The site on this bacterial glutaredoxin posed a mixed chemical problem. Acidic helical side chains, which are costly to strip of water, lay beside a largely nonpolar strand and a loop bearing a tryptophan. A nanobody had to accommodate all three with one surface.

Target sequence: MLFMKGTPDMPRCGFSAQTVACLRDAGAEFGAMDILPDPRIRQTLSAHSGWPTIPQLFIDGQLVGGCDIVTELHESGQLRELVKAAA

Starting nanobody sequence: QVQLQESGGGLEQAGDSLRLSCAASGLTSGITEDGWFRQAPGKEREFVAYISARSGNTYYTNSVKGRFTISRDNAKNTVYLQMNSLKPEDTAVYYCARQILTVTGRSFERNIYWGQGTQVTVSS

Predicted starting complex, target first:
């Protein structure tokens, strides 16, 4: 599950767009939620995660990280393995 | 295991500058992001800034943009917060934090480590 600004087909920020690109390159099937229409979603995510950045990727209900973490996982080949376990 | 120790806090006047340090010790394996948080009396801890260890990307809360700069010295395993143009509302205990994501095969674990805090007081 990816919490992001905008949608996968119309991302509203560069960090969200980069994260979507990494997930698609890794062959992930993922749900997405645009946090912009409801500011309470971002507030809830920040309280839960302790880390207030957007986007945030969750796998099996656990926070993996935002754009920089997802990008680093993708560049190392680890993102591909993580998304296979979730599929 | 990771231990974090903040230093550099003190009493300053509005408009002054102060540099906080966060020295990390212990071996780490995984993807690391470092940050600074602060907690004013009677308020909840709030995010100030973060830096990615590998990419160097930074992010700041709106109230400190243009005044605070987070940086990292990888050789010293130390994270800094340069605070310029200090205001009384910056008065708080400042905490450094380190998030580490460890990946083993198809599993992952995310841990956050916190320092004990350093007091920054800004008088008008």
């Amino acid at each position: 599950m990816l919490f992001m600004k905008g949608t996968p087909d119309m991302p509203r920020c560069g960090f969200s767009a980069q994260t979507v690109a990494c997930l698609r390159d890794a062959g992930a099937e993922f749900g997405a939620m645009d946090i912009l229409p409801d500011p309470r979603i971002r507030q809830t995510l920040s309280a839960h995660s302790g880390w207030p950045t957007i986007p945030q990727l969750f796998i099996d209900g656990q926070l993996v990280g935002g754009c920089d973490i997802v990008t680093e996982l993708h560049e190392s080949g680890q993102l591909r393995e993580l998304v296979k376990a979730a599929a | 295991q990771v231990q974090l120790q903040e230093s550099g806090g003190g009493l300053e006047q509005a408009g002054d500058s102060l540099r906080l340090s966060c020295a990390a010790s212990g071996l780490t394996s995984g993807i690391t992001e470092d940050g600074w948080f602060r907690q004013a009396p009677g308020k909840e801890r709030e995010f100030v800034a973060y830096i990615s260890a590998r990419s160097g990307n930074t992010y700041y809360t709106n109230s400190v943009k243009g005044r605070f700069t987070i940086s990292r010295d990888n050789a010293k395993n130390t994270v800094y917060l340069q605070m310029n143009s200090l205001k009384p509302e910056d008065t708080a205990v400042y905490y450094c934090a380190r998030q580490i994501l460890t990946v083993t095969g198809r599993s992952f674990e995310r841990n956050i480590y916190w320092g004990q805090g350093t007091q920054v007081t800004v008088s008008s």

Every structure and binding outcome here was a prediction from modelling, and none was measured. Residues are numbered sequentially along each chain, without an antibody numbering scheme. A script chose the mutations and applied them to the best design so far, called the parent sequence.

## Design 1: Y50R/Q99L

The Y50R/Q99L variant was predicted to bind more strongly than the starting nanobody. In CDR2, Y50 had rested against target W51 and T53. Arginine stayed against W51 while hydrogen bonding to T53 and the target's P52 backbone. In CDR3, leucine replaced a polar amide beside the same tryptophan, plausibly suiting its ring better. Either mutation could have been responsible, and both were carried forward.

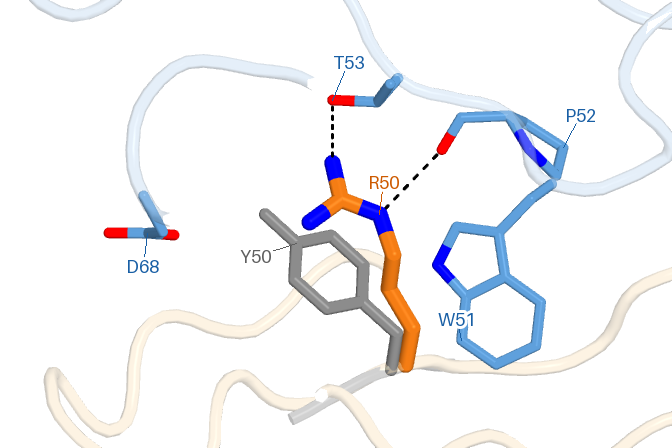
Y50R near target W51, P52, T53 and D68, with the old side chain gray, the new one orange and target residues blue. Here and below, any dashes link polar atoms that lie close in one sampled model; some don't hold up in repeat predictions, and the text doesn't count them.

## Design 2: G35Y/S52I

G35Y/S52I was predicted to associate about as readily as the parent sequence. The new CDR1 tyrosine reached target W51, but binder E33 lost its hold on that ring. In CDR2, isoleucine gave up serine's hydrogen bond to target D68, while binder Y59 gained one. Gains and losses may have cancelled, and neither mutation was kept.

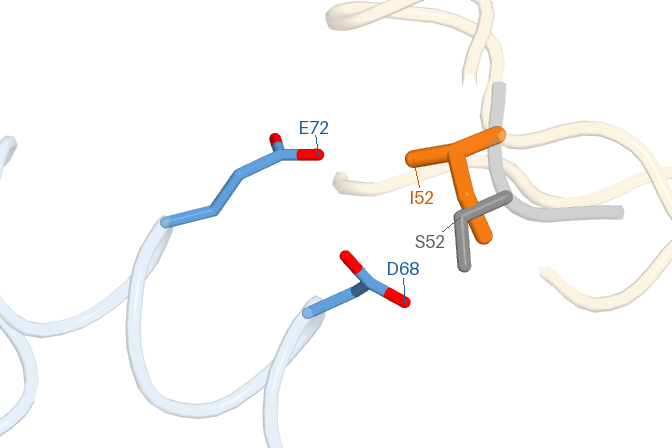
S52I beside target D68 and E72.

## Design 3: D34H/S55Y/R106L

The modelled interface of D34H/S55Y/R106L was likely better than the parent's. In CDR2, S55 had hydrogen bonded to target D68. Tyrosine lay along target D68, T71 and E72, bonding to the E72 backbone and to E75. In CDR3, L106 still touched target E81 and A85, shedding both arginine's salt bridge to E81 and its proximity to the target's positive K84. CDR1 position 34 remained marginal. Tyrosine's wider reach was a plausible contributor, though not isolated, and all three mutations were kept.

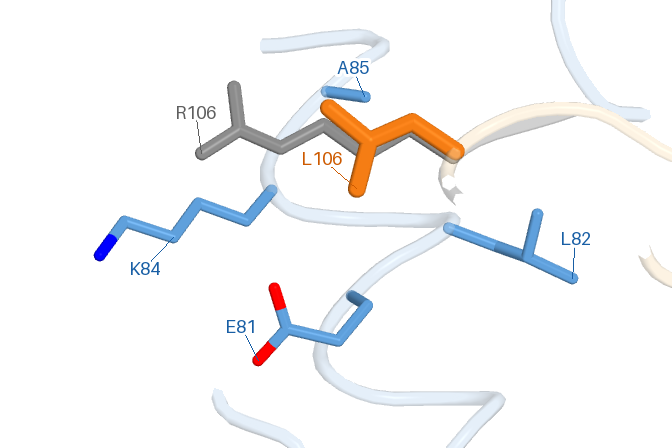
R106L beside target E81, L82, K84 and A85.

## Design 4: E33P/Y55S/L99Q

E33P/Y55S/L99Q made predicted binding much weaker, and the nanobody could not be placed reliably. Two mutations restored starting residues. The third removed a CDR1 glutamate that had hydrogen bonded to target W51, and proline may also have distorted that loop. The parent sequence stood.

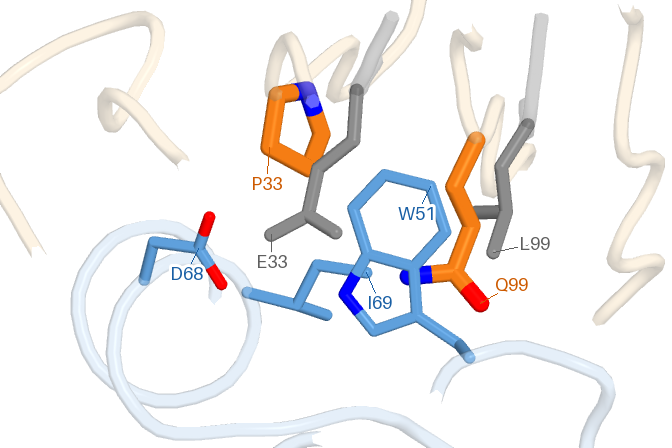
E33P and L99Q near target W51, D68 and I69.

## Design 5: S52I/N57L

The S52I/N57L variant was expected to bind far less strongly, gave no dependable complex and was discarded. Both original CDR2 residues had hydrogen bonded to target D68, which their hydrocarbon replacements could not do. Since S52I had been tolerated in design 2, the likelier trouble was N57L, or depriving the carboxylate of both partners at once.

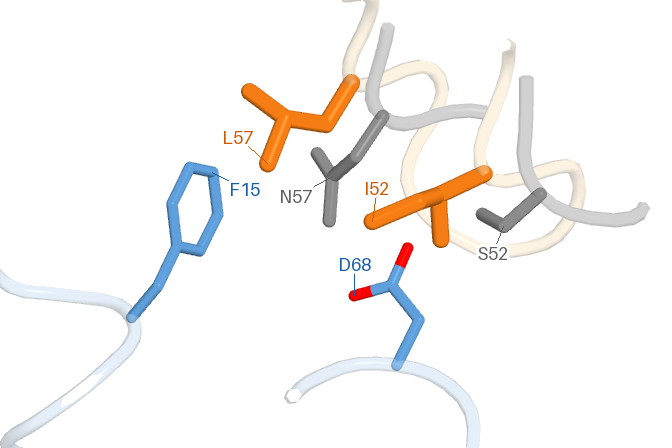
S52I and N57L laid onto the parent's pose, beside target F15 and D68.

## Design 6: T58I/R110Y

T58I/R110Y was expected to associate more readily than the parent sequence. In CDR3, R110 had touched only target L63. Tyrosine kept that contact, leaned on target S49 and hydrogen bonded to its backbone. Binder L99 and L101 gained nonpolar contacts, although a few others lapsed, including binder R50's bond to target P52. CDR2 position 58 made no lasting contact either way, suggesting that tyrosine mattered more. Both mutations were carried forward.

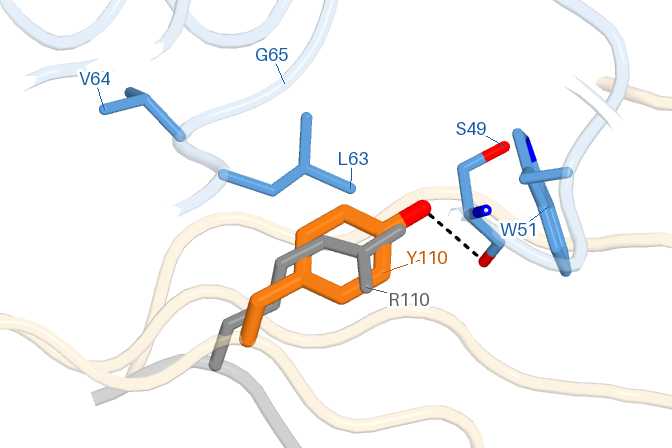
R110Y among target S49, W51, L63 and V64.

## Design 7: Y55G/L101P/L106F

For Y55G/L101P/L106F, the computed interface was far worse than the parent's, with no trustworthy arrangement. Glycine removed the ring that had covered the acidic helix, and proline replaced a CDR3 leucine nestled against target V64, I69 and L73. Phenylalanine added bulk where L106 had met target E81 and A85. Any of these could have hurt, and none was kept.

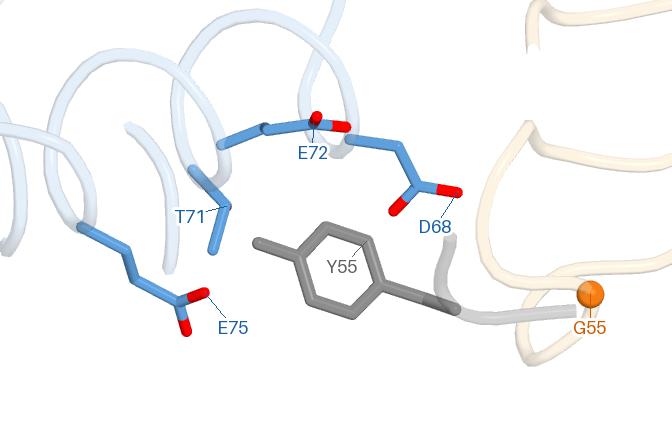
Y55G laid onto the parent's pose, beside target D68, T71, E72 and E75.

## Design 8: Y59T

Y59T made predicted binding stronger. This CDR2 tyrosine had no persistent target contact in the parent, whereas the smaller threonine settled against target T53. Binder R50 also gained a salt bridge to target D68, and binder N57 reached target F15. As the only mutation, Y59T earned the credit, perhaps partly by letting its neighbours seat better. It joined the parent sequence.

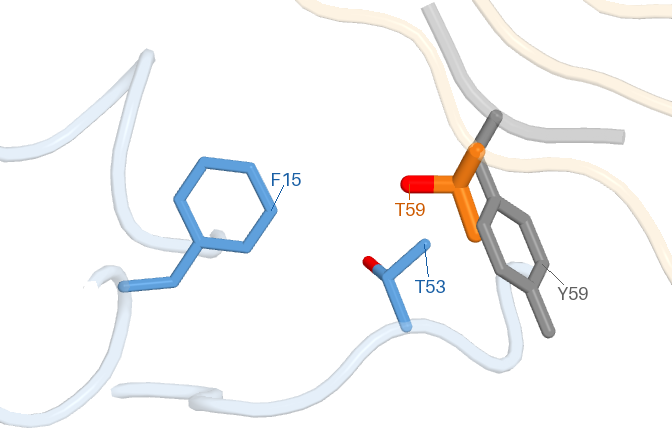
Y59T beside target F15 and T53.

## Design 9: R54F/Y55L/T59I

The R54F/Y55L/T59I variant was predicted to bind much less strongly, and its placement was uncertain. In CDR2, R54 had formed a salt bridge with target E75, Y55 had hydrogen bonded to the same helix, and T59 had touched target T53. Three nonpolar replacements presumably suited this polar surface poorly, and they were dropped.

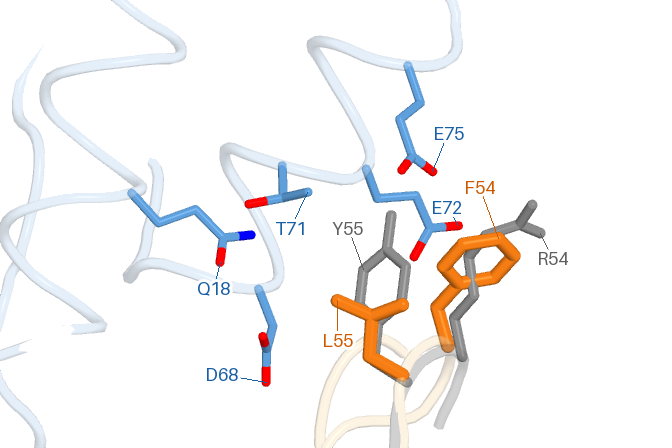
R54F and Y55L laid onto the parent's pose, near target D68, T71, E72 and E75.

## Design 10: R54K/Y55W/Y110F

R54K/Y55W/Y110F was predicted to associate far less readily than the parent sequence. Lysine preserved the salt bridge to target E75, but tryptophan lost Y55's hydrogen bonds and its contact with target T71 and E72. Phenylalanine, lacking a hydroxyl, lost the bond to the target's S49 backbone and also left target V64. The two tyrosine replacements seemed the likelier causes, and the parent stood.

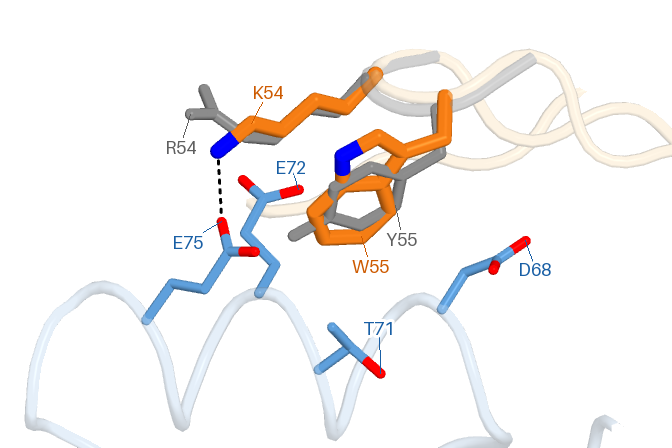
R54K and Y55W beside target D68, T71, E72 and E75.

## Design 11: I31S/S52G

The modelled interface of I31S/S52G was likely much worse than the parent's. In CDR1, I31 had spanned target I69, E72 and L73, whereas serine reached only I69. Glycine at binder position 52 scarcely met target D68 and lost the hydrogen bond. Shrinking both side chains probably loosened the fit along the helix, and neither change was kept.

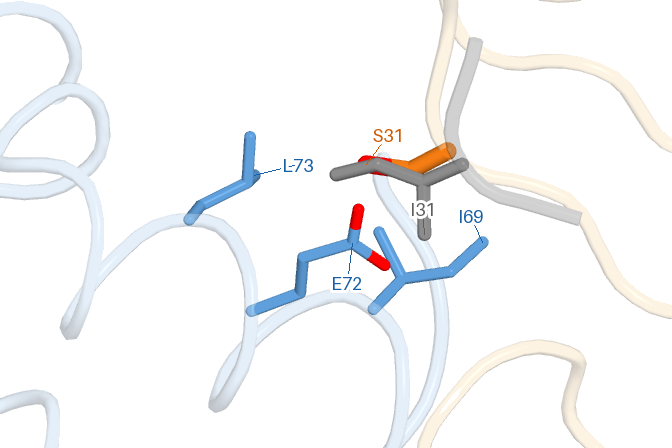
I31S beside target I69, E72 and L73.

## Design 12: F108M/Y110F

F108M/Y110F weakened predicted binding greatly and was discarded. In CDR3, methionine touched the same target residues as F108 had: I59, Q62, V64 and L82. Binder F110 again lost the bond to target S49 and the contact with V64. That repetition cast suspicion on the missing hydroxyl, although a flexible methionine may also have filled its patch less well than a ring.

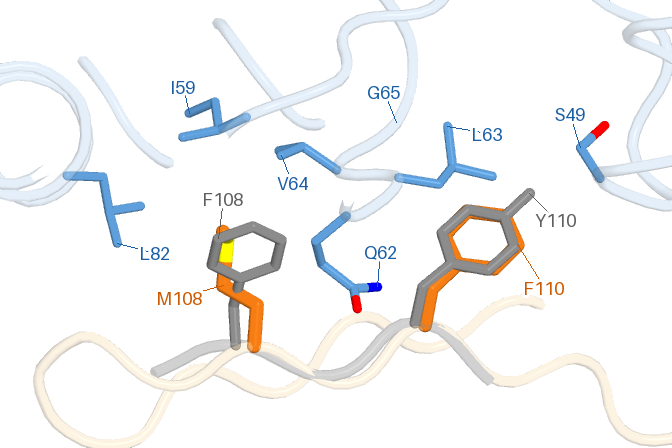
F108M and Y110F among target S49, I59, Q62, L63, V64 and L82.

## Design 13: H34I

The H34I variant was predicted to bind less strongly, so histidine stayed. Both side chains at this CDR1 position only grazed target W51, and the one contact lost was between binder Y110 and target V64. The local contacts did not explain the result.

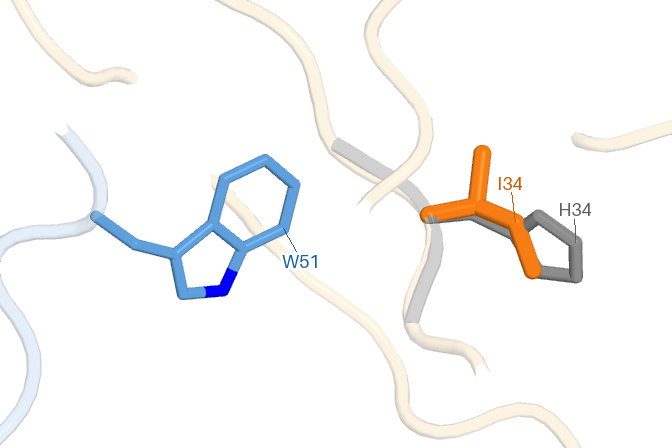
H34I near target W51.

## Design 14: Y55W/F108R

Y55W/F108R was expected to associate far less readily than the parent sequence, and no reliable complex emerged. Tryptophan had already failed to reproduce Y55's hydrogen bonds in design 10. Arginine would have brought a charge against the target's nonpolar I59, V64 and L82, probably at a high cost in lost hydration. Both were rejected.

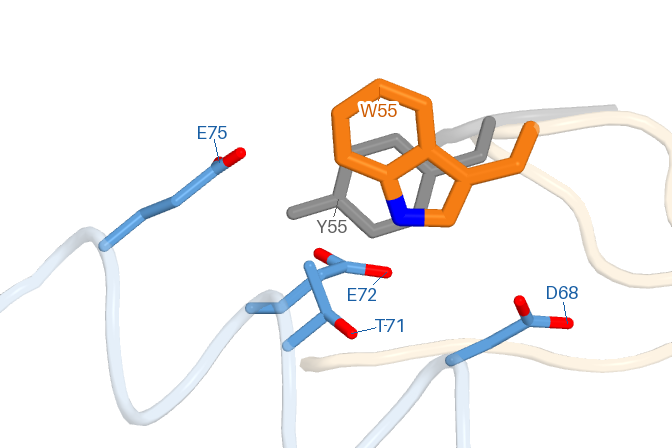
Y55W beside target D68, T71, E72 and E75.

## Design 15: S52R/R54G/I112F

For S52R/R54G/I112F, the computed interface was much worse than the parent's, with no settled placement. Arginine might have paired with target D68, but perhaps lacked room where serine had fitted. Glycine removed the salt bridge to target E75, and phenylalanine enlarged a CDR3 residue that had lain against target G50 and W51. The causes could not be separated, and the parent stood.

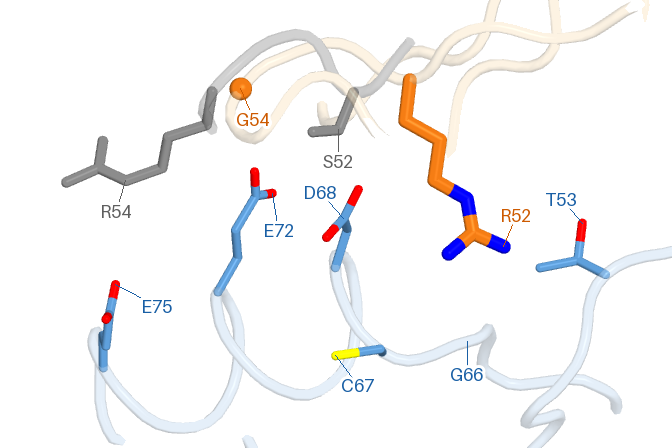
S52R and R54G near target T53, D68, E72 and E75.

## Design 16: L99A/L106K/F108Y

L99A/L106K/F108Y made predicted binding far weaker. Alanine kept target W51 but lost I69, and lysine touched target A85 without pairing with E81. Tyrosine gained hydrogen bonds to the target backbone at I59 and Q62, yet stopped packing against I59, while binder Y110 lost its bond to target S49. The new bonds apparently did not repay these losses, and all three CDR3 mutations were dropped.

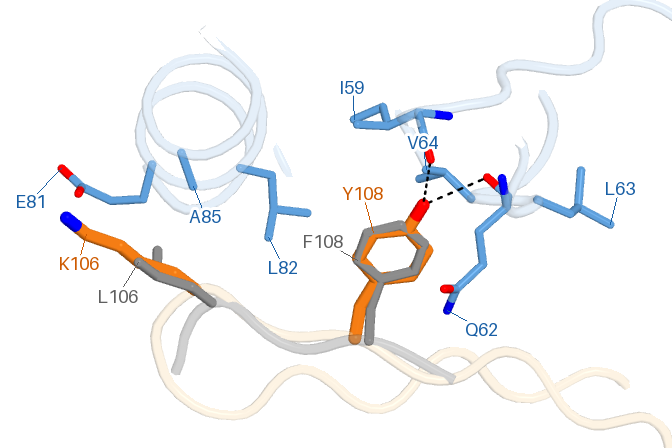
L106K and F108Y among target I59, Q62, V64, E81, L82 and A85.

## Design 17: T59W/Y110N

The T59W/Y110N variant was expected to bind far less strongly and was not kept. Tryptophan lost threonine's contact with target T53, and binder R50 traded its salt bridge to target D68 for hydrogen bonds to target P52 and T53. Asparagine, apparently too short to stand in for Y110, lost the bond to target S49 and hardly reached L63 or V64.

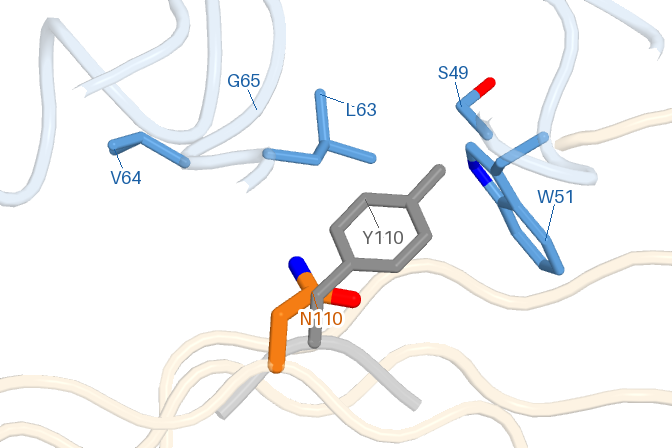
Y110N among target S49, W51, L63 and V64.

## Design 18: I31V/Y55T

I31V/Y55T was predicted to associate less readily than the parent sequence. Valine, one carbon smaller, kept target I69 and E72 but missed L73. Threonine hydrogen bonded to target D68 as binder S52 lost its own bond there, and it gave up tyrosine's contacts with target T71, E72 and E75. Reduced coverage of the helix was the likely cost, and the parent stood.

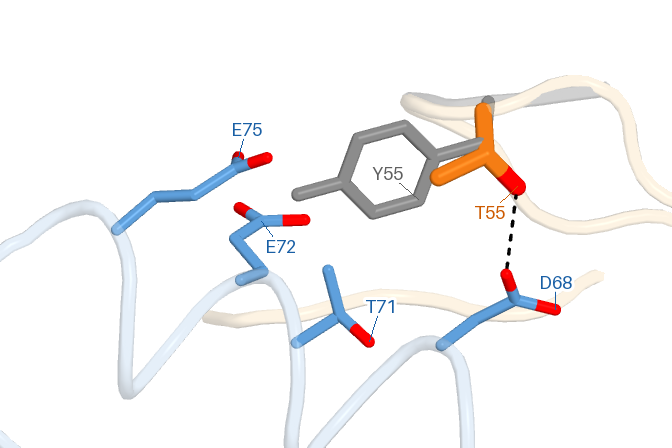
Y55T beside target D68, T71, E72 and E75.

## The final design

The best was design 8, which carried Y50R/Q99L, D34H/S55Y/R106L, T58I/R110Y and Y59T. It was predicted to bind far better than the starting nanobody, through a confidently modelled interface.

Final sequence: QVQLQESGGGLEQAGDSLRLSCAASGLTSGITEHGWFRQAPGKEREFVARISARYGNITYTNSVKGRFTISRDNAKNTVYLQMNSLKPEDTAVYYCARLILTVTGLSFEYNIYWGQGTQVTVSS

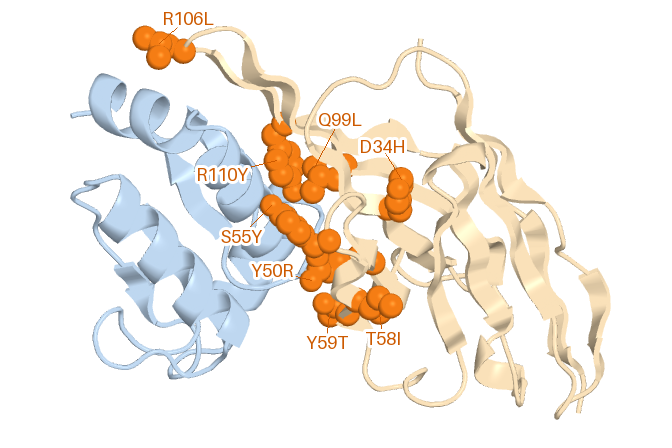
The whole final complex, with the target pale blue, the binder pale orange and side chains that differ from the start as orange spheres.

Along the target's acidic helix, the predictions favored hydrogen bond donors and positive charges from CDR2. Binder R50, S52 and N57 surrounded target D68, while binder R54 and Y55 engaged target E75. A small threonine at binder position 59 was preferred to tyrosine, and histidine at 34 to isoleucine.

Elsewhere they favored well-fitted nonpolar side chains: binder I31 and L101 against target I69 and L73, binder L99 against target W51, and binder F108 against target I59, V64 and L82. Binder Y110 combined packing on the strand with a hydrogen bond to the target's S49 backbone.

Most mutations came in groups, so individual preferences remained inferences. The predictions nevertheless argued against stripping polar partners from the acidic helix, replacing the tyrosines at binder positions 55 and 110, shrinking the nonpolar anchors, adding charge or polarity at binder position 108, and putting proline at loop positions that touched the target.